The binder covered a largely acidic patch on TsaE, a bacterial protein involved in tRNA modification. The patch ran along a short helical stretch and its neighbouring loops, with a little hydrophobic surface exposed among the carboxylates. The binder was a 66-residue miniprotein with two helices. All structures and outcomes here came from computation, and no affinity was measured.

Target sequence: MEEAPAAAAPHDPTETRLTVTSPEQMRELGLRLAGLLRAGDLVMLTGELGAGKTTLTRGLGEGLGVRGAVTSPTFVIARVHPSLVDGPPLVHVDAYRLSGGLDDMEDLDLDVSLPDSVIVVEWGEGKVEELTDDRLEILIHRAVGDTTDEVRHVTLTGLGDRWAKADLDSLAG

Starting binder sequence: SREERERKREKLMRLLNKFGETLEKLAEIIEKGENIRRTAEKAGRQIKPLEILEKKIRKIERELAQ

This is the structural model for those sequences.
């Protein structure tokens, strides 16, 4: 739990909360989110298995115009999806299998990739925060009391100067 | 130790390969560019990766020289 920023960042984190009611809406959220992303952005995805992390990332990949089906990187820790539209590639990482935190991430050379890429890390909490102070954190959970299984609450939190003026509320839909 | 030095050599070779690959990517961007502004933007994004790689390479070279 963070009590307060130790570094005197000039801005508080920005946050927005959204509700999506279907996998299609989750994909569409990813598509809209891609419009806010650029090379150098780190996105951290947190959520239960089946919460929609890969569905959101598929929409992101579509919006960034990348090649290849975005699927869970089950057999690989990191997968690079090149751009088909002269944009940044999408680097999709599943950090669940990484045991050593930042040391294991160093072997992936994400710090080398980040300036030229959009990086999405599933399960990155505790493992990737040292890559940059500027990150977008996305938390996905199932709605409490929901009887349909498809409703998800999505909390997007922008950290650092990169996100201080970003209009995350524009993602509402 | 001997194992530690061997691991550092392997990491050095990996970083040198990435450095070369990044230079090749930069050359391709320049060769295939049709729009000067777009080409400059894409080429510019390769500079920071090259700087980071150079620093990592220099660090390992210093450690292996000890």
């Amino acid at each position: 739990m963070e009590e307060a920023p130790a570094a005197a960042a000039p801005h508080d984190p920005t946050e927005t909360r959204l509700t999506v009611t279907s996998p299609e809406q989750m994909r569409e959220l990813g598509l809209r989110l891609a419009g806010l992303l650029r090379a150098g952005d780190l996105v951290m995805l947190t959520g239960e298995l089946g919460a929609g992390k890969t569905t959101l990332t598929r929409g992101l990949g579509e919006g960034l115009g990348v090649r290849g089906a975005v699927t869970s990187p089950t057999f690989v820790i990191a997968r690079v999806h090149p751009s088909l539209v002269d944009g940044p590639p999408l680097v999709h990482v599943d950090a669940y299998r990484l045991s050593g935190g930042l040391d294991d991430m160093e072997d992936l050379d994400l710090d080398v990739s980040l300036p030229d890429s959009v990086i999405v890390v599933e399960w990155g909490e505790g493992k990737v925060e040292e890559l940059t102070d500027d990150r977008l954190e996305i938390l996905i959970h199932r709605a409490v009391g929901d009887t349909t299984d498809e409703v998800r609450h999505v909390t997007l939190t922008g950290l650092g100067d990169r996100w201080a003026k970003a209009d995350l509320d524009s993602l509402a839909g | 130790s001997r194992e530690e030095r061997e691991r550092k050599r392997e990491k050095l070779m990996r970083l040198l390969n990435k450095f070369g690959e990044t230079l090749e990517k930069l050359a391709e961007i320049i060769e295939k560019g049709e729009n000067i502004r777009r080409t400059a933007e894409k080429a510019g994004r390769q500079i920071k990766p090259l700087e980071i790689l150079e620093k990592k390479i220099r660090k390992i070279e210093r450690e292996l020289a000890q």

At the start, binder helix 1 formed salt bridges with target E106, D109 and D116. Helix 2 ran from target D86, past P115 and D116, to D111 and V112. Each design below was compared with its parent sequence, meaning the best one found up to that point.

## Design 1: R45A

Binder R45, in helix 2, formed a salt bridge with target D116. Cutting it back to alanine was predicted to diminish binding, and the model could no longer place the binder with confidence. A methyl group cannot pair with a carboxylate, so the lost charge interaction was a likely cause. The starting sequence remained the parent.

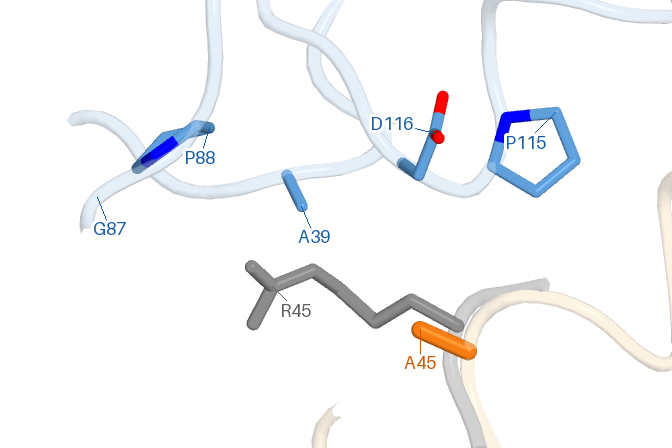
R45A beside target A39, P115 and D116, with the old side chain in gray, the new one in orange and target residues in blue. The close-ups each come from a single predicted structure, whose polar contacts are dashed; only those that persist from model to model count as bonds in the text.

## Design 2: P49R

One helical turn further along, binder P49 rested against target P115. An arginine here was also predicted to diminish binding, leaving no reliable docked structure to inspect. Possibly the long, charged side chain was hard to accommodate where a compact ring had sat, especially next to binder R45. The mutation was dropped.

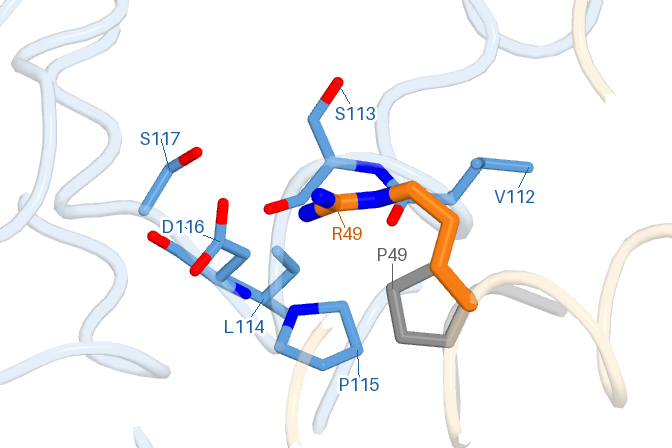
P49R near target V112, P115 and D116, with the variant superimposed on the parent's pose.

## Design 3: K11R

In helix 1, binder K11 paired with target E106. The swap to arginine was predicted to boost binding.

R11 bridged to target D107 and D109 instead. Elsewhere, binder K56 gained a salt bridge to D109 and R45 settled against target A39, while R14 gave up its bridge to D109 and R38 lost its packing against target D86. The charge was unchanged, so the gain probably came from the broad guanidinium group, which can engage neighbouring carboxylates more readily than lysine's amine. This became the parent sequence.

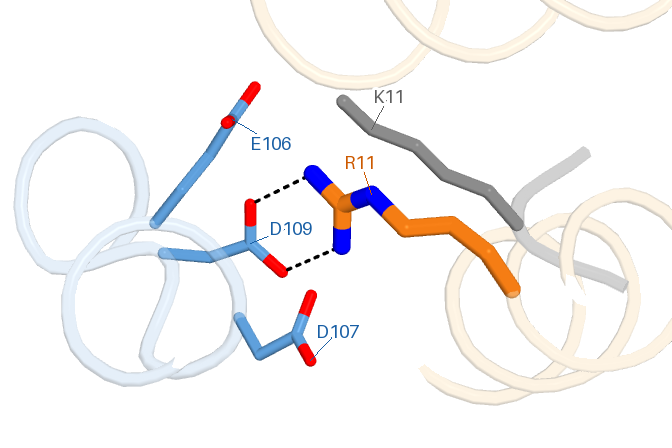
K11R with target E106, D107 and D109.

## Design 4: R11K+R38K+K42E

Binder R11 was bridging to target D107 and D109. In helix 2, R38 and K42 both formed salt bridges with target D86, and R38 also hydrogen-bonded to its backbone. Together, the three mutations were predicted to diminish binding sharply.

No convincing pose emerged. K42E put a negative charge where the binder faced an aspartate, and R11K undid the previous gain. Either could have hurt, but their effects could not be separated from each other or from R38K. The parent was kept.

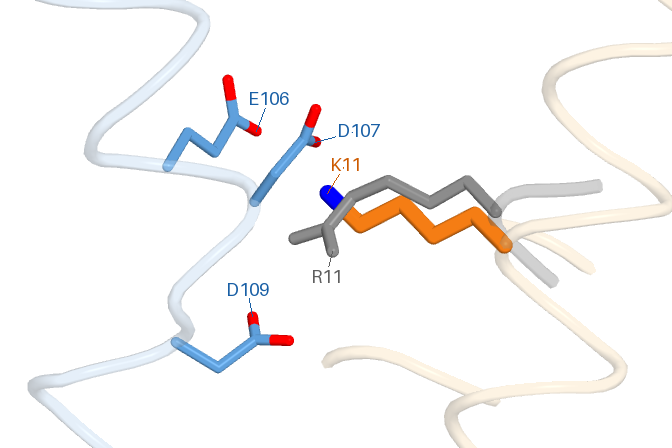
R11K with target E106, D107 and D109.

## Design 5: P49R

In the parent carrying R11, binder P49 lay against both target V112 and P115. Replacing it with arginine was predicted to diminish binding by a wide margin, and the binder's position became uncertain. The improvement in helix 1 had apparently done nothing to help this part of helix 2 accept an arginine, and P49 stayed.

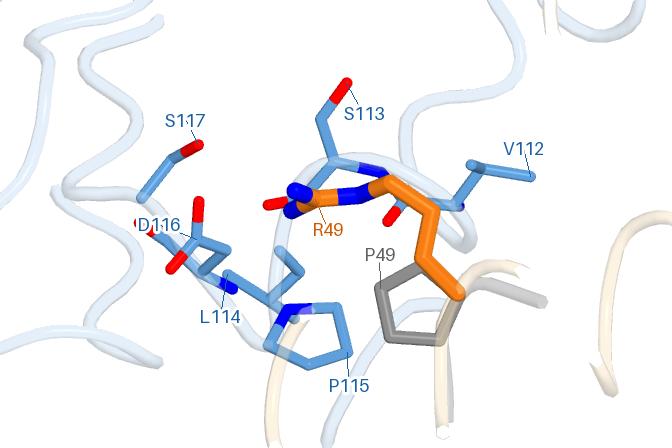
P49R overlaid on the parent's pose, with target V112, P115 and D116.

## Design 6: R2E+R11K

Binder R2, near the N-terminus, had no lasting contact with the target, whereas R11 paired with target D107 and D109. The pair of mutations was predicted to diminish binding.

E2 stayed clear of the target, and K11 only grazed E106. Binder R14 recovered its bridge to D109, but R45 lost contact with target A39. This largely reversed Design 3, supporting a preference for arginine at position 11, although the extra negative charge from R2E may have contributed. Neither mutation was kept.

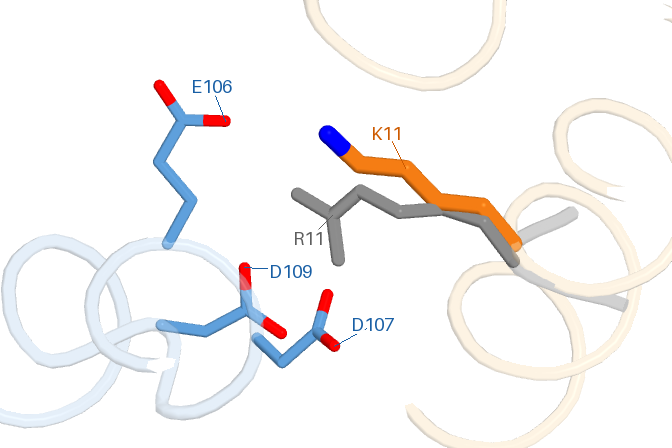
R11K beside target E106, D107 and D109.

## Design 7: R14K+K18M

These helix 1 residues sat at the fringe of the interface, with binder R14 just brushing target D107 and K18 just brushing V112. Changing both was predicted to boost binding.

K14 hydrogen-bonded to the backbone of target D107 and formed a salt bridge with D109. M18 packed against D109 and V112, and binder R45 added packing against target D116. Methionine is flexible but uncharged, so it plausibly suited the valine better than lysine had, while the shorter lysine at 14 may have fitted its polar site better. Neither was tested alone, and both went into the new parent sequence.

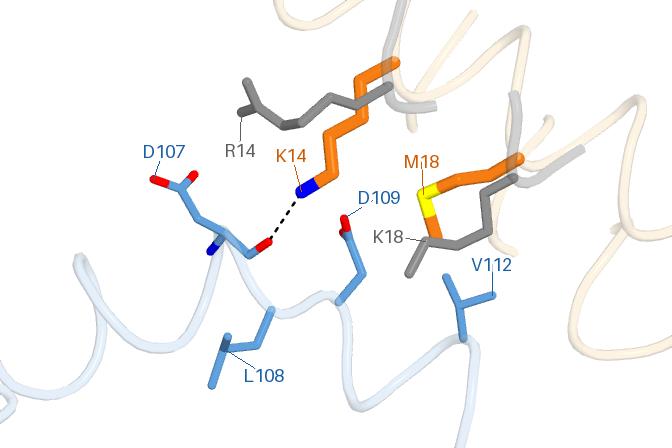
R14K and K18M with target D107, L108, D109 and V112.

## Design 8: R45A

Binder R45 now lay against target A39 and D116, as well as forming its salt bridge with D116. A large drop in binding was predicted when it became alanine. A45 made only glancing contact with target P115 and D116, suggesting that nothing replaced the arginine's charge or bulk. The parent stood.

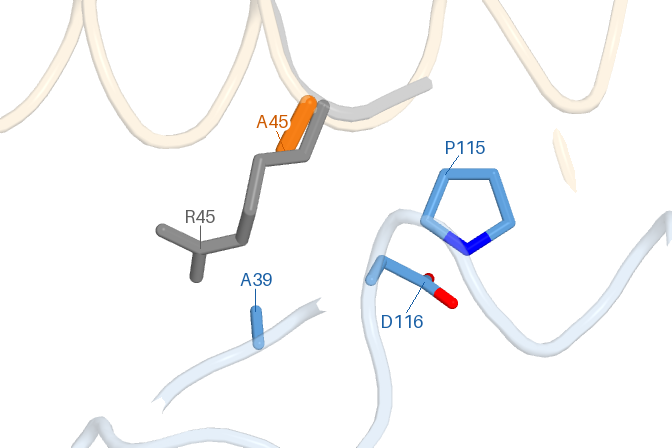
R45A with target A39, P115 and D116.

## Design 9: P49R

Binder P49 still sat on target P115 in the parent containing K14 and M18. Here, too, arginine was predicted to diminish binding greatly. Without a trustworthy pose, there were no contacts to explain why, though crowding or repulsion from binder R45 remained plausible. The mutation was discarded.

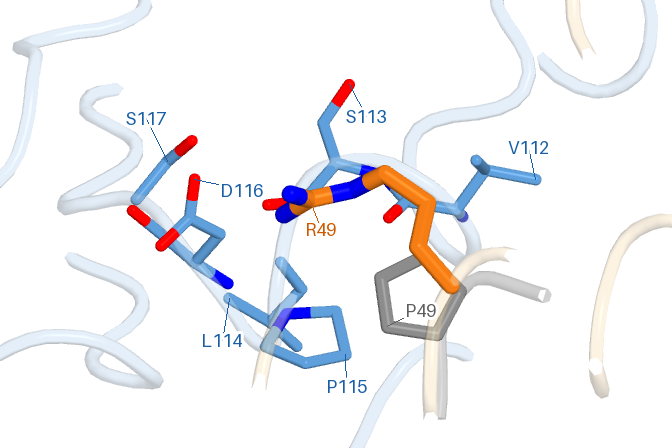
P49R placed on the parent's pose, near target V112, P115 and D116.

## Design 10: L23S+P49R+I60L

Binder L23 in helix 1 and I60 in helix 2 made no consistent target contact, while P49 touched target P115. The combination was predicted to diminish binding severely, and it did not dock confidently. P49R alone had done much the same in this parent, so the result said little about L23S or I60L. None was carried forward.

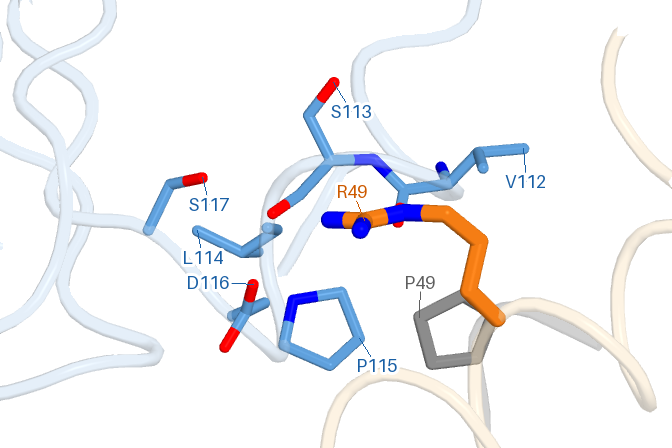
P49R with target V112, P115 and D116, shown with the variant aligned to the parent's pose.

## Design 11: N17V+R45A

Binder N17, in helix 1, was not engaged with the target, whereas R45 contacted target A39 and bridged to D116. The prediction for this pair was diminished binding.

Neither V17 nor A45 made steady contact, and binder Q46 also lost its hydrogen bond to D116. As in Design 8, the likely problem was removing a partner of D116 without supplying another. The parent was unchanged.

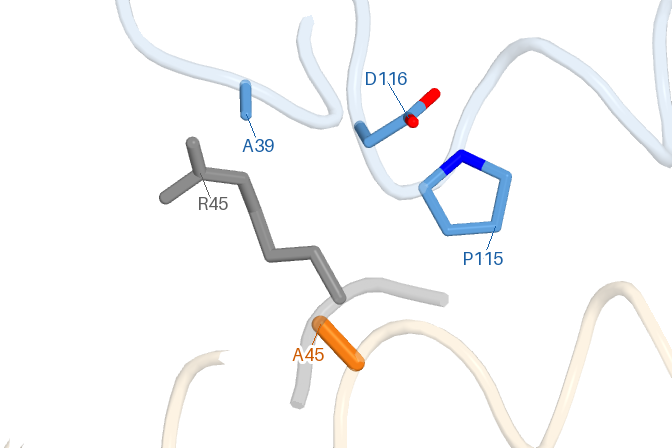
R45A near target A39, P115 and D116.

## Design 12: K25R+R45M

Binder K25 and R45 reached target D116 from different helices, each forming a salt bridge, and R45 also touched target A39. Mutating them together was predicted to diminish binding.

M45 preserved the packing against A39 and D116 but had no charge to offer, and R25 no longer held on to the target. Packing alone seemed a poor substitute for charge pairing at D116, though the blame could not be divided between the mutations. Both were rejected.

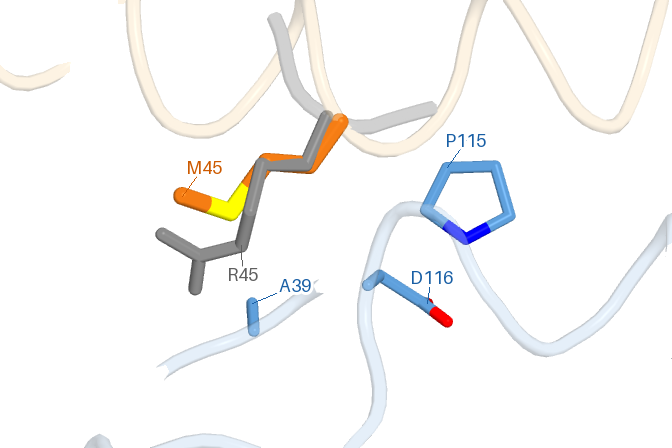
R45M with target A39, P115 and D116.

## Design 13: R38K+R45A+P49R

Along helix 2, binder R38 held target D86 through a salt bridge and a backbone hydrogen bond. R45 contacted target A39 and bridged to D116, and P49 rested on P115. This combination was predicted to boost binding.

R49 took over the salt bridge to target D116, hydrogen-bonded to the backbone of V112, and lay along V112, P115 and D116. A45 tucked against P115 and D116. K38 had no stable target contact, and binder M18 lost its packing on D109.

R45A and P49R had each been unfavorable alone in this same parent. A reasonable inference was that they complemented each other: alanine made room and removed a neighbouring positive charge, while R49 gave D116 a replacement partner. The pair was never tested without R38K, however, so that mutation may also have mattered. All three entered the parent sequence.

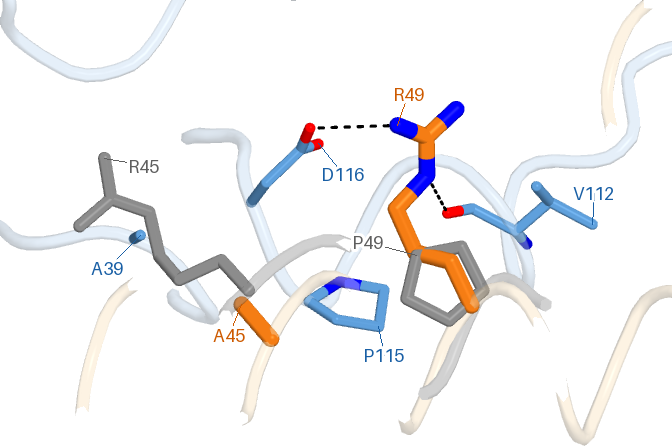
R45A and P49R with target A39, V112, P115 and D116.

## Design 14: A45Q+Q46S

Binder A45 sat against target P115 and D116, and its neighbour Q46 hydrogen-bonded to D116. These mutations were predicted to diminish binding substantially.

Q45 still touched P115 and D116, but S46 lost contact with the target, and binder R49 lost its packing on P115 and D116. Serine was probably too short to reach the aspartate, and the larger residue at 45 may have displaced R49. The parent was retained.

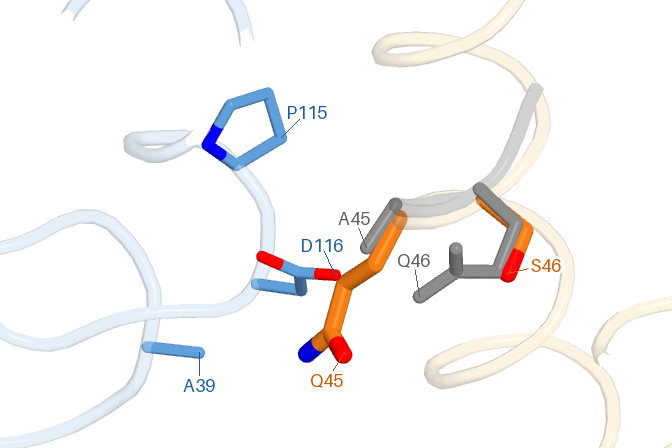
A45Q and Q46S with target A39, P115 and D116.

## Design 15: I52V+K59L

Further down helix 2, binder I52 packed against target D111 and V112, while K59 only skimmed E106. Binding was predicted to diminish steeply with this pair, and no dependable pose was found. Valine may have been too small to maintain the packing, or leucine may have removed a useful charge near the acidic surface. Neither was adopted.

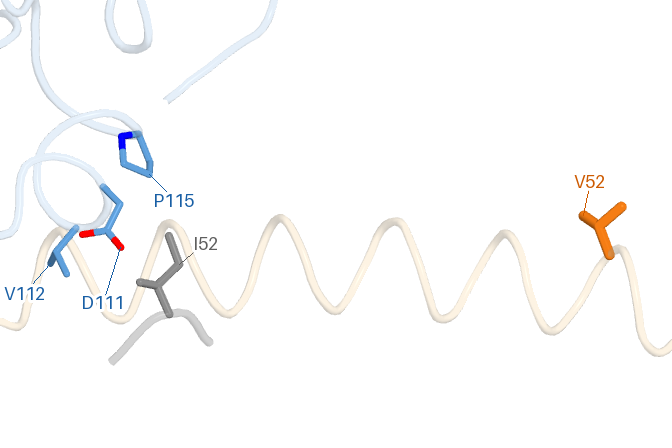
I52V with target D111, V112 and P115, with the variant superimposed on the parent's pose.

## Design 16: K42Y+K48Y

Binder K42 formed a salt bridge with target D86, and K48 lay against P115. Tyrosines at both positions were predicted to diminish binding heavily, leaving the docking unresolved. The mutations removed positive charge and added rigid bulk, either of which could have been responsible. The parent was kept.

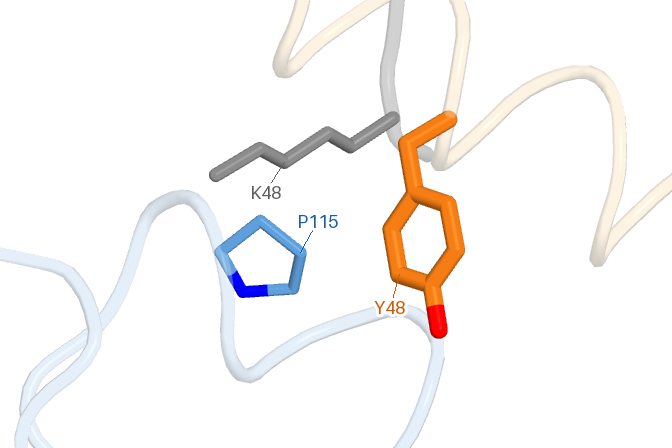
K48Y beside target P115.

## The best design and what the target favors

Design 13 was the best overall, carrying K11R+R14K+K18M+R38K+R45A+P49R. Its interface was modelled with confidence, and its predicted binding was far better than that of the starting sequence.

Final binder sequence: SREERERKRERLMKLLNMFGETLEKLAEIIEKGENIRKTAEKAGAQIKRLEILEKKIRKIERELAQ

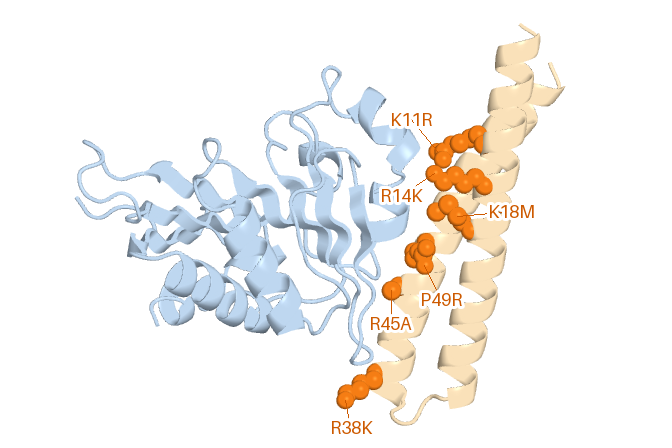
The whole final complex, with the target in pale blue, the binder in pale orange and the side chains that differ from the start as orange spheres.

The predictions favored positive side chains facing the target's aspartates. Binder R11, K14 and K56 gathered around target D109, with K56 also reaching D111, while K42 paired with D86. Arginine over lysine at position 11 was the only gain traced to a single mutation. On the nonpolar part of the patch, binder M18, I52 and L53 covered target V112, and K48 lay against P115.

Around target D116, the predictions favored binder K25, a polar residue with the reach of Q46, and an arginine at either 45 or 49. The best arrangement put arginine at 49 and a small alanine at 45, alongside K38. They argued against having arginine at both 45 and 49, or at neither. With less certainty, because the mutations came in groups, they also argued against losing the positive charge at 42, enlarging 45 beside R49, shortening 46 or 52, and placing a bulky aromatic at 48.